The starting design was a 75-residue minibinder that lay with its first helix and the preceding loop against a Comamonas protein involved in mRNA turnover and stability.

Target sequence: MKVSFFWIFSQDEKYPDCCTDIISEDGVDILACLLNDDGGQGYKNSIEWIDYGISKINKVIGNELKDFSWDRDSWGVNLRDDMAVIYSLLDDEYFVTMKINDFYDVLLRWRDFLNEDGENSVVVQK

Starting binder: MSFMKRYKFRLPEREENVDKYKELWRLLLQIRALFVKVVKEYMDGKISEEEYIVKRREAQKVADEIIDKMIELQQ

Co-folded model of the target and the binder:
Amino acid sequence: MKVSFFWIFSQDEKYPDCCTDIISEDGVDILACLLNDDGGQGYKNSIEWIDYGISKINKVIGNELKDFSWDRDSWGVNLRDDMAVIYSLLDDEYFVTMKINDFYDVLLRWRDFLNEDGENSVVVQK
Amino acid sequence: MSFMKRYKFRLPEREENVDKYKELWRLLLQIRALFVKVVKEYMDGKISEEEYIVKRREAQKVADEIIDKMIELQQ
């Protein structure tokens, strides 16, 4: 699985974004949509949600929880056994399944990337 | 993200508008994936800065039009 993270600079605003190779049949990057879902509050508000999710992933991996679900504004994830299911809250035809450890690794990397706050890589728009 | 603005996605209350709204939402997600591919091509040095700026502006224009239509369906 390939994942790329980058900062976009547009009209004096800085935004994080990402892409993965987990693409739906109609060309939607479902994992990237989940990672970028900040509920309209800005990317810094995602860090608490990510930290909460990381703590629950550790409990599922450690067999302290059998399953766990949490969501943002448009996307959610269900963790069960060794799998993560990422799904849309708006359209139940959109979902993707991946190994829970792969999802965990991506979340840790995304959290670290958000904490760098654009100091190391920027893609300029406009 | 400027691409999708701070628009909050909510299904229309009027049932006759739900299918069109979902269609537009799917198109927006597809355009997002294409835009991100253009960014990656630029970062990898596969396209020039000029090509990147043009493609990015075109993608942004289409996304903005879709969002405007989605907002209308929520009215």

Along that helix, binder Trp25 and Leu29 met target Trp75, Arg26 and Arg32 paired with target Asp91 and Asp17 respectively, and Val36, Val39 and Met43 covered target Phe6. All structures were modeled, so every effect on binding is a prediction rather than a measurement. Each round edited the incumbent, the best design so far. Residues belong to the binder unless marked as the target's.

## Round 1

L29P replaced a leucine resting on target Val28 and Trp75, and R32M removed the arginine paired with target Asp17. The variant scored far below the incumbent and could not be placed reliably. Proline probably disrupted the helix, while methionine could not form the salt bridge.

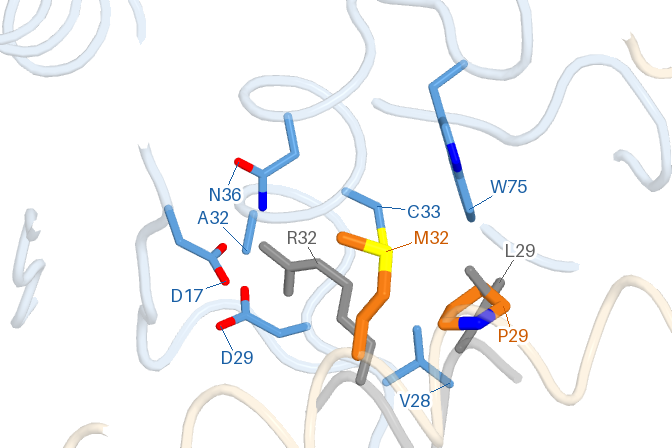
R32M and L29P near target Asp17, Val28 and Trp75, with old side chains gray, new ones orange and target residues blue. These views use one predicted model apiece and draw its polar contacts as dashes; some don't hold up in repeat predictions, and the text doesn't count them.

## Round 2

S2P altered a serine against target Tyr15, and R32H changed the partner of target Asp17. The pair was computed to be unfavorable. Pro2 added contacts with target Ile8 and Asp17, but His32 offered only a hydrogen bond to that aspartate, suggesting that the charge mattered.

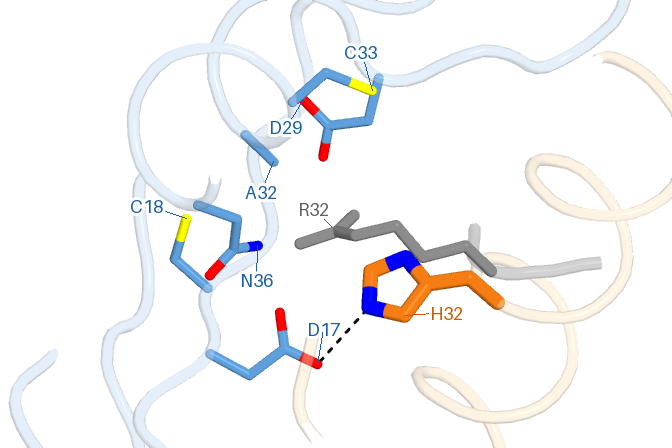
R32H near target Asp17 and Cys18.

## Round 3

M1Q and K22L changed residues that only grazed the target, while L29F enlarged the leucine on target Val28 and Trp75. These edits were expected to hurt badly. No dependable pose emerged, possibly because the ring crowded the leucine's site.

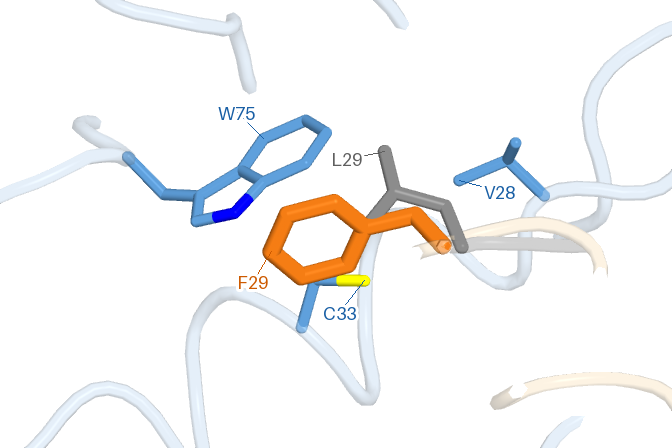
L29F near target Val28, Cys33 and Trp75.

## Round 4

F9D replaced a ring lying on target Leu90, and R57K changed a residue without a steady partner. The result scored about level with the incumbent, which was retained. Asp9 hydrogen-bonded to target Ser74, perhaps offsetting the lost packing and the nearby like charge of target Asp73.

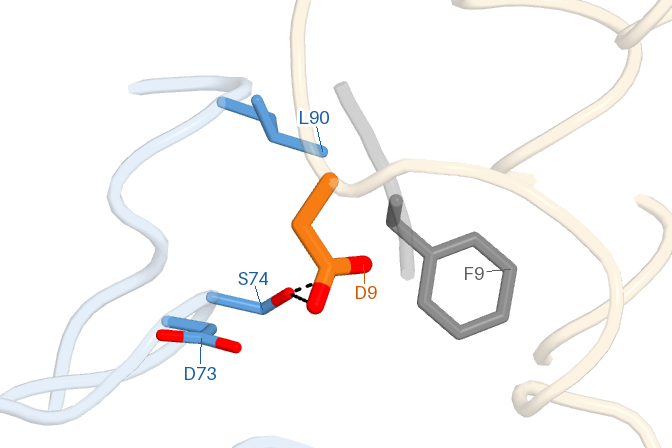
F9D near target Asp73, Ser74 and Leu90.

## Round 5

W25F shrank the ring touching target Trp75, Leu90, Asp91 and Tyr94, A33V enlarged an alanine skimming target Gly27 and Asp29, and V62I lay off the interface. The combination scored above the incumbent and was carried forward. Phe25 still met target Trp75 and Leu90, Val33 reached target Val28, and Leu29 gained target Tyr94. Nonpolar fit probably improved, though no single edit could be credited.

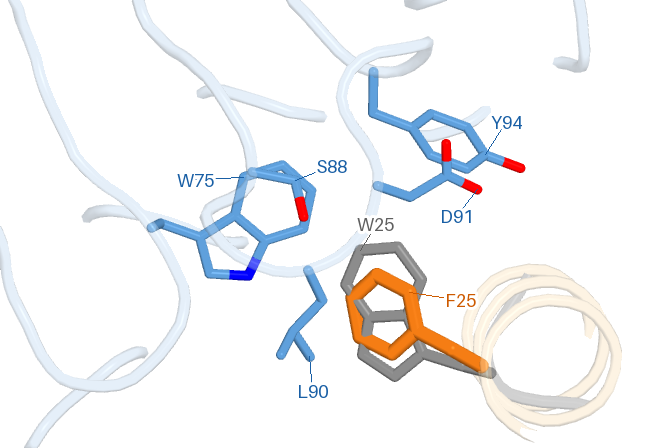
W25F near target Trp75, Leu90 and Tyr94.

## Round 6

R10W changed a residue brushing target Leu90, F25Y the ring on target Trp75 and Leu90, and R32W the partner of target Asp17. Together they were expected to hurt. Tyr25 hydrogen-bonded to target Trp75 and Trp32 spread over target Asp17, Ala32, Cys33 and Asn36, but this apparently did not make up for the salt bridge.

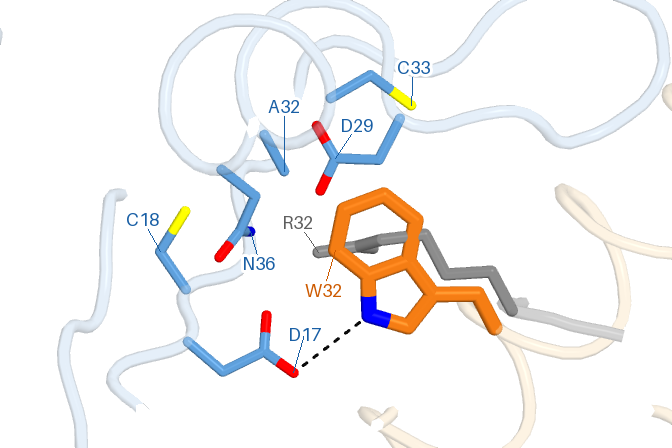
R32W near target Asp17, Ala32, Cys33 and Asn36.

## Round 7

F3L changed a noncontacting residue, K8V a lysine by then only grazing target Asp73, and R56T an arginine hydrogen-bonded to target Ser10. Computed to be favorable, all three were kept. Val8 merely skimmed target Gly39 and Asp73, and the others had no steady partners, so the contacts did not explain the gain.

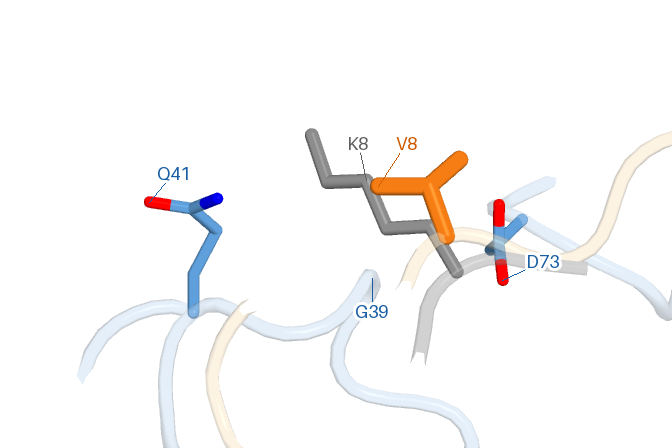
K8V near target Gly39, Gln41 and Asp73.

## Round 8

R10K and L11N changed residues respectively brushing and resting on target Leu90, while V39T altered a valine against target Phe6. This design scored below the incumbent. Asn11 largely lost its packing and Thr39 stayed against the ring; polar groups probably suited these nonpolar surfaces poorly.

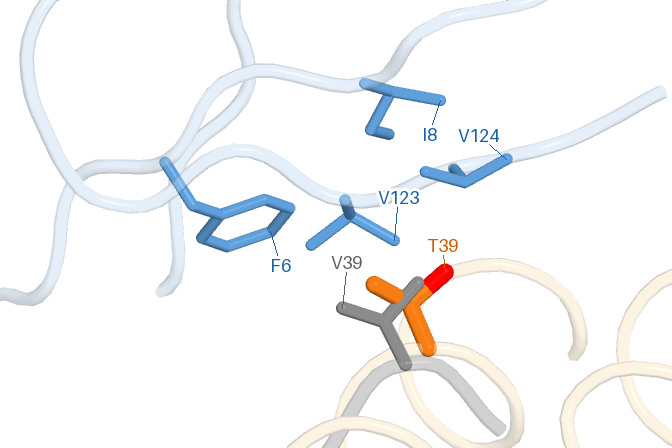
V39T near target Phe6, Ile8 and Val123.

## Round 9

R6G removed a side chain grazing target Gly40, and K40M replaced a lysine on target Cys19. The pair was expected to help and entered the incumbent. Met40 covered target Ser4, Phe6 and Cys19, while Ser2 and Phe35 engaged target Gln125 and Tyr52 bonded to the backbone of target Val124. An uncharged, flexible chain plausibly suited position 40, although R6G may have contributed.

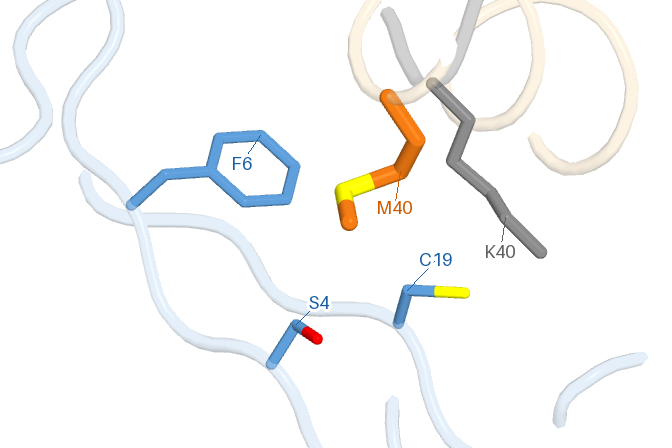
K40M near target Ser4, Phe6 and Cys19.

## Round 10

S2G removed a serine touching target Tyr15 and hydrogen-bonded to target Gln125, and V38T changed a noncontacting valine. Predicted binding was essentially unchanged, and neither edit was kept. Gly2 only brushed target Tyr15, suggesting that the serine's bond was dispensable.

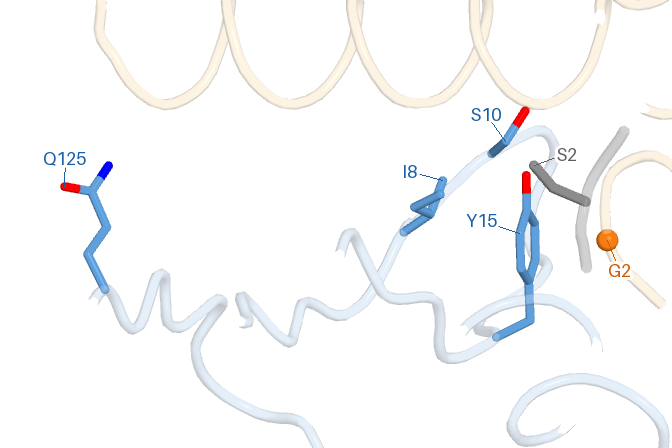
S2G near target Tyr15 and Gln125.

## Round 11

S2G again removed that serine, now alongside D19E outside the interface. The variant scored roughly even with the incumbent, which stayed. New hydrogen bonds from the Phe9 backbone to target Asp73 and from Gln30 to target Asp26 may have balanced those lost at target Gln125.

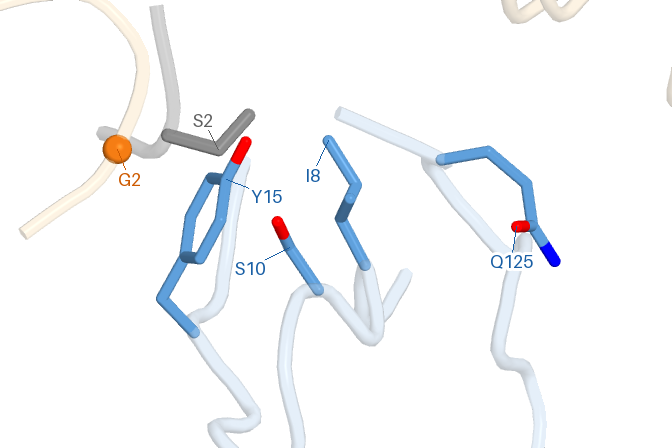
S2G near target Ile8, Ser10, Tyr15 and Gln125.

## Round 12

F25W restored tryptophan where phenylalanine met target Trp75, Leu90 and Asp91, with G6K near target Gly40 and K55R off the interface. The set was computed to be unfavorable. Trp25 took up contact with target Ser74 as Phe9 lost it, hinting that the larger ring nudged the loop, though Lys6 could also have been responsible.

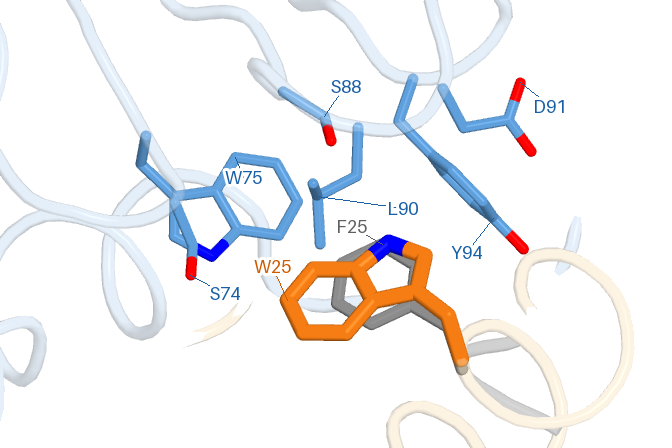
F25W near target Ser74, Trp75 and Leu90.

## Round 13

F9L and L11G trimmed two residues on target Leu90, and M40F replaced the methionine spanning target Ser4, Phe6 and Cys19. The edits were expected to hurt. Gly11 scarcely reached the target, Phe40 missed target Ser4, and Met43 left target Phe6. Thinner loop packing and a rigid ring at position 40 were both plausible causes.

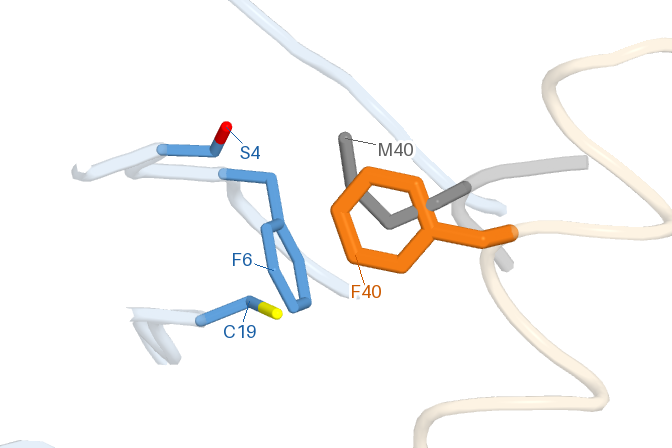
M40F near target Ser4, Phe6 and Cys19.

## Round 14

G6K and T56A changed residues skimming target Gly40 and Gln125 respectively, and I62V reverted a noncontacting position. The result scored below the incumbent. Ala56 settled on target Gln125, but Met40 slipped from target Ser4 and Phe6, which may have cost more.

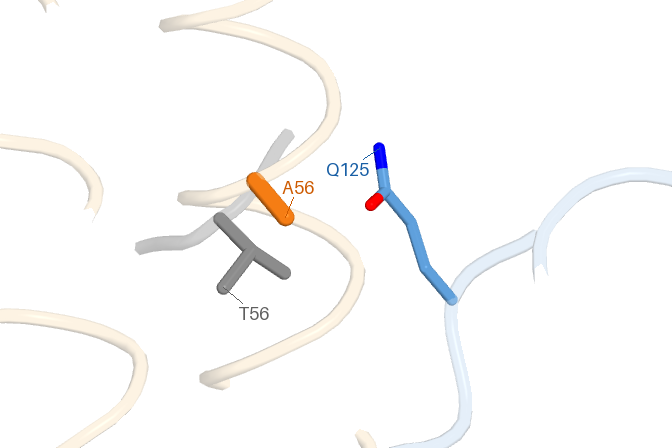
T56A near target Gln125.

## Round 15

M1R replaced a methionine grazing target Tyr15 and Asp17, and V8T a valine grazing target Gly39, Gly40 and Asp73. This pair was computed to be unfavorable. Both new residues remained peripheral, so the effect may have been indirect: Phe35 lost target Gln125 and Met40 lost target Ser4.

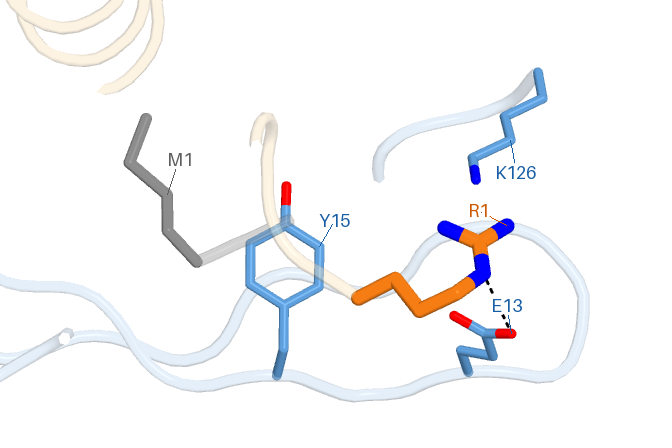
M1R near target Glu13 and Tyr15, with the old binder laid onto the new pose.

## Round 16

L11I altered a leucine on target Leu90, Q30Y a glutamine brushing target Asp26 and Val28, and E49Q a glutamate paired with target Lys126. The design scored far below the incumbent. Ile11 kept its contact, but neither Tyr30 nor Gln49 found a steady partner. The lost salt bridge was a likely contributor, as was bulk at position 30.

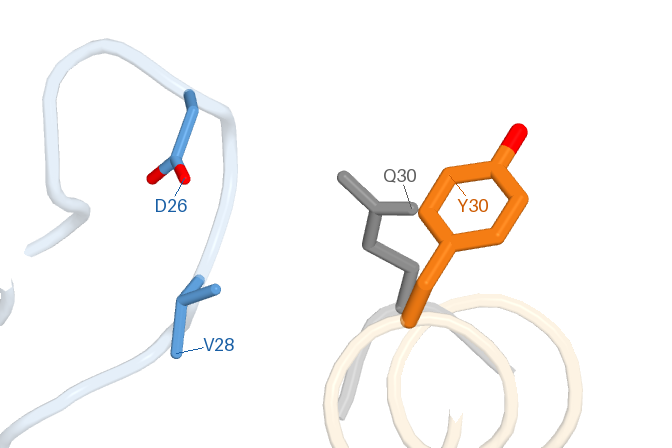
Q30Y near target Asp26 and Val28.

## Round 17

F9R replaced the ring on target Ser74 and Leu90, Q30F the glutamine near target Asp26, and E49D the partner of target Lys126. These were expected to hurt severely. Arg9 formed a salt bridge with target Asp73, while Phe30 and Asp49 made no lasting contact. Aspartate was perhaps too short to reach the lysine, although another aromatic at position 30 again confounded the result.

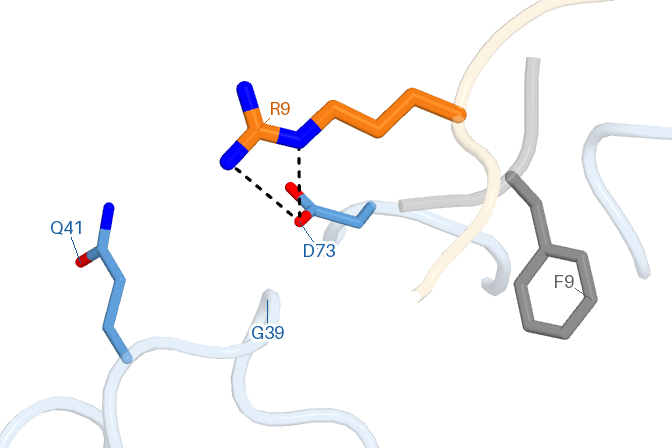
F9R near target Gly39, Gln41 and Asp73, with the old binder laid onto the new pose.

## The resulting design

The best design came from round 9 and carried F3L, R6G, K8V, W25F, A33V, K40M, R56T and V62I. It scored far above the start, with a confidently predicted interface.

Final binder: MSLMKGYVFRLPEREENVDKYKELFRLLLQIRVLFVKVVMEYMDGKISEEEYIVKTREAQKIADEIIDKMIELQQ

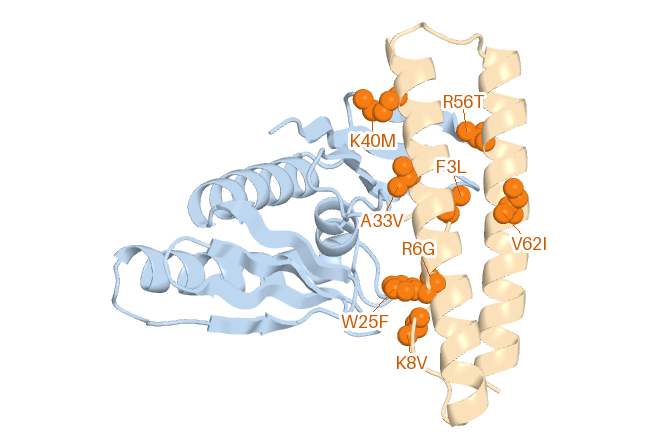
The final complex, with the target pale blue, the binder pale orange and side chains differing from the start as orange spheres.

The predictions favored a helix with moderately sized nonpolar side chains over two target patches. Phe25 and Leu29 covered the region around target Val28, Trp75 and Leu90, supported by Leu11 from the loop. Val36, Val39, Met43 and the flexible Met40 surrounded target Phe6. Long charged side chains completed the interface: Arg32 with target Asp17, Arg26 with target Asp26, Asp91 and Glu93, and Glu49 on the second helix with target Lys126. Glycine at position 2 and aspartate at position 9 appeared tolerable.

Because edits always came in groups, preferences at single positions remain inferences. The predictions favored keeping Arg32 and Glu49, and avoiding proline or phenylalanine at 29, rings larger than phenylalanine at 25, aromatics at 30 or 40, lysine at 6, glycine at 11, and polar side chains at 11 or 39.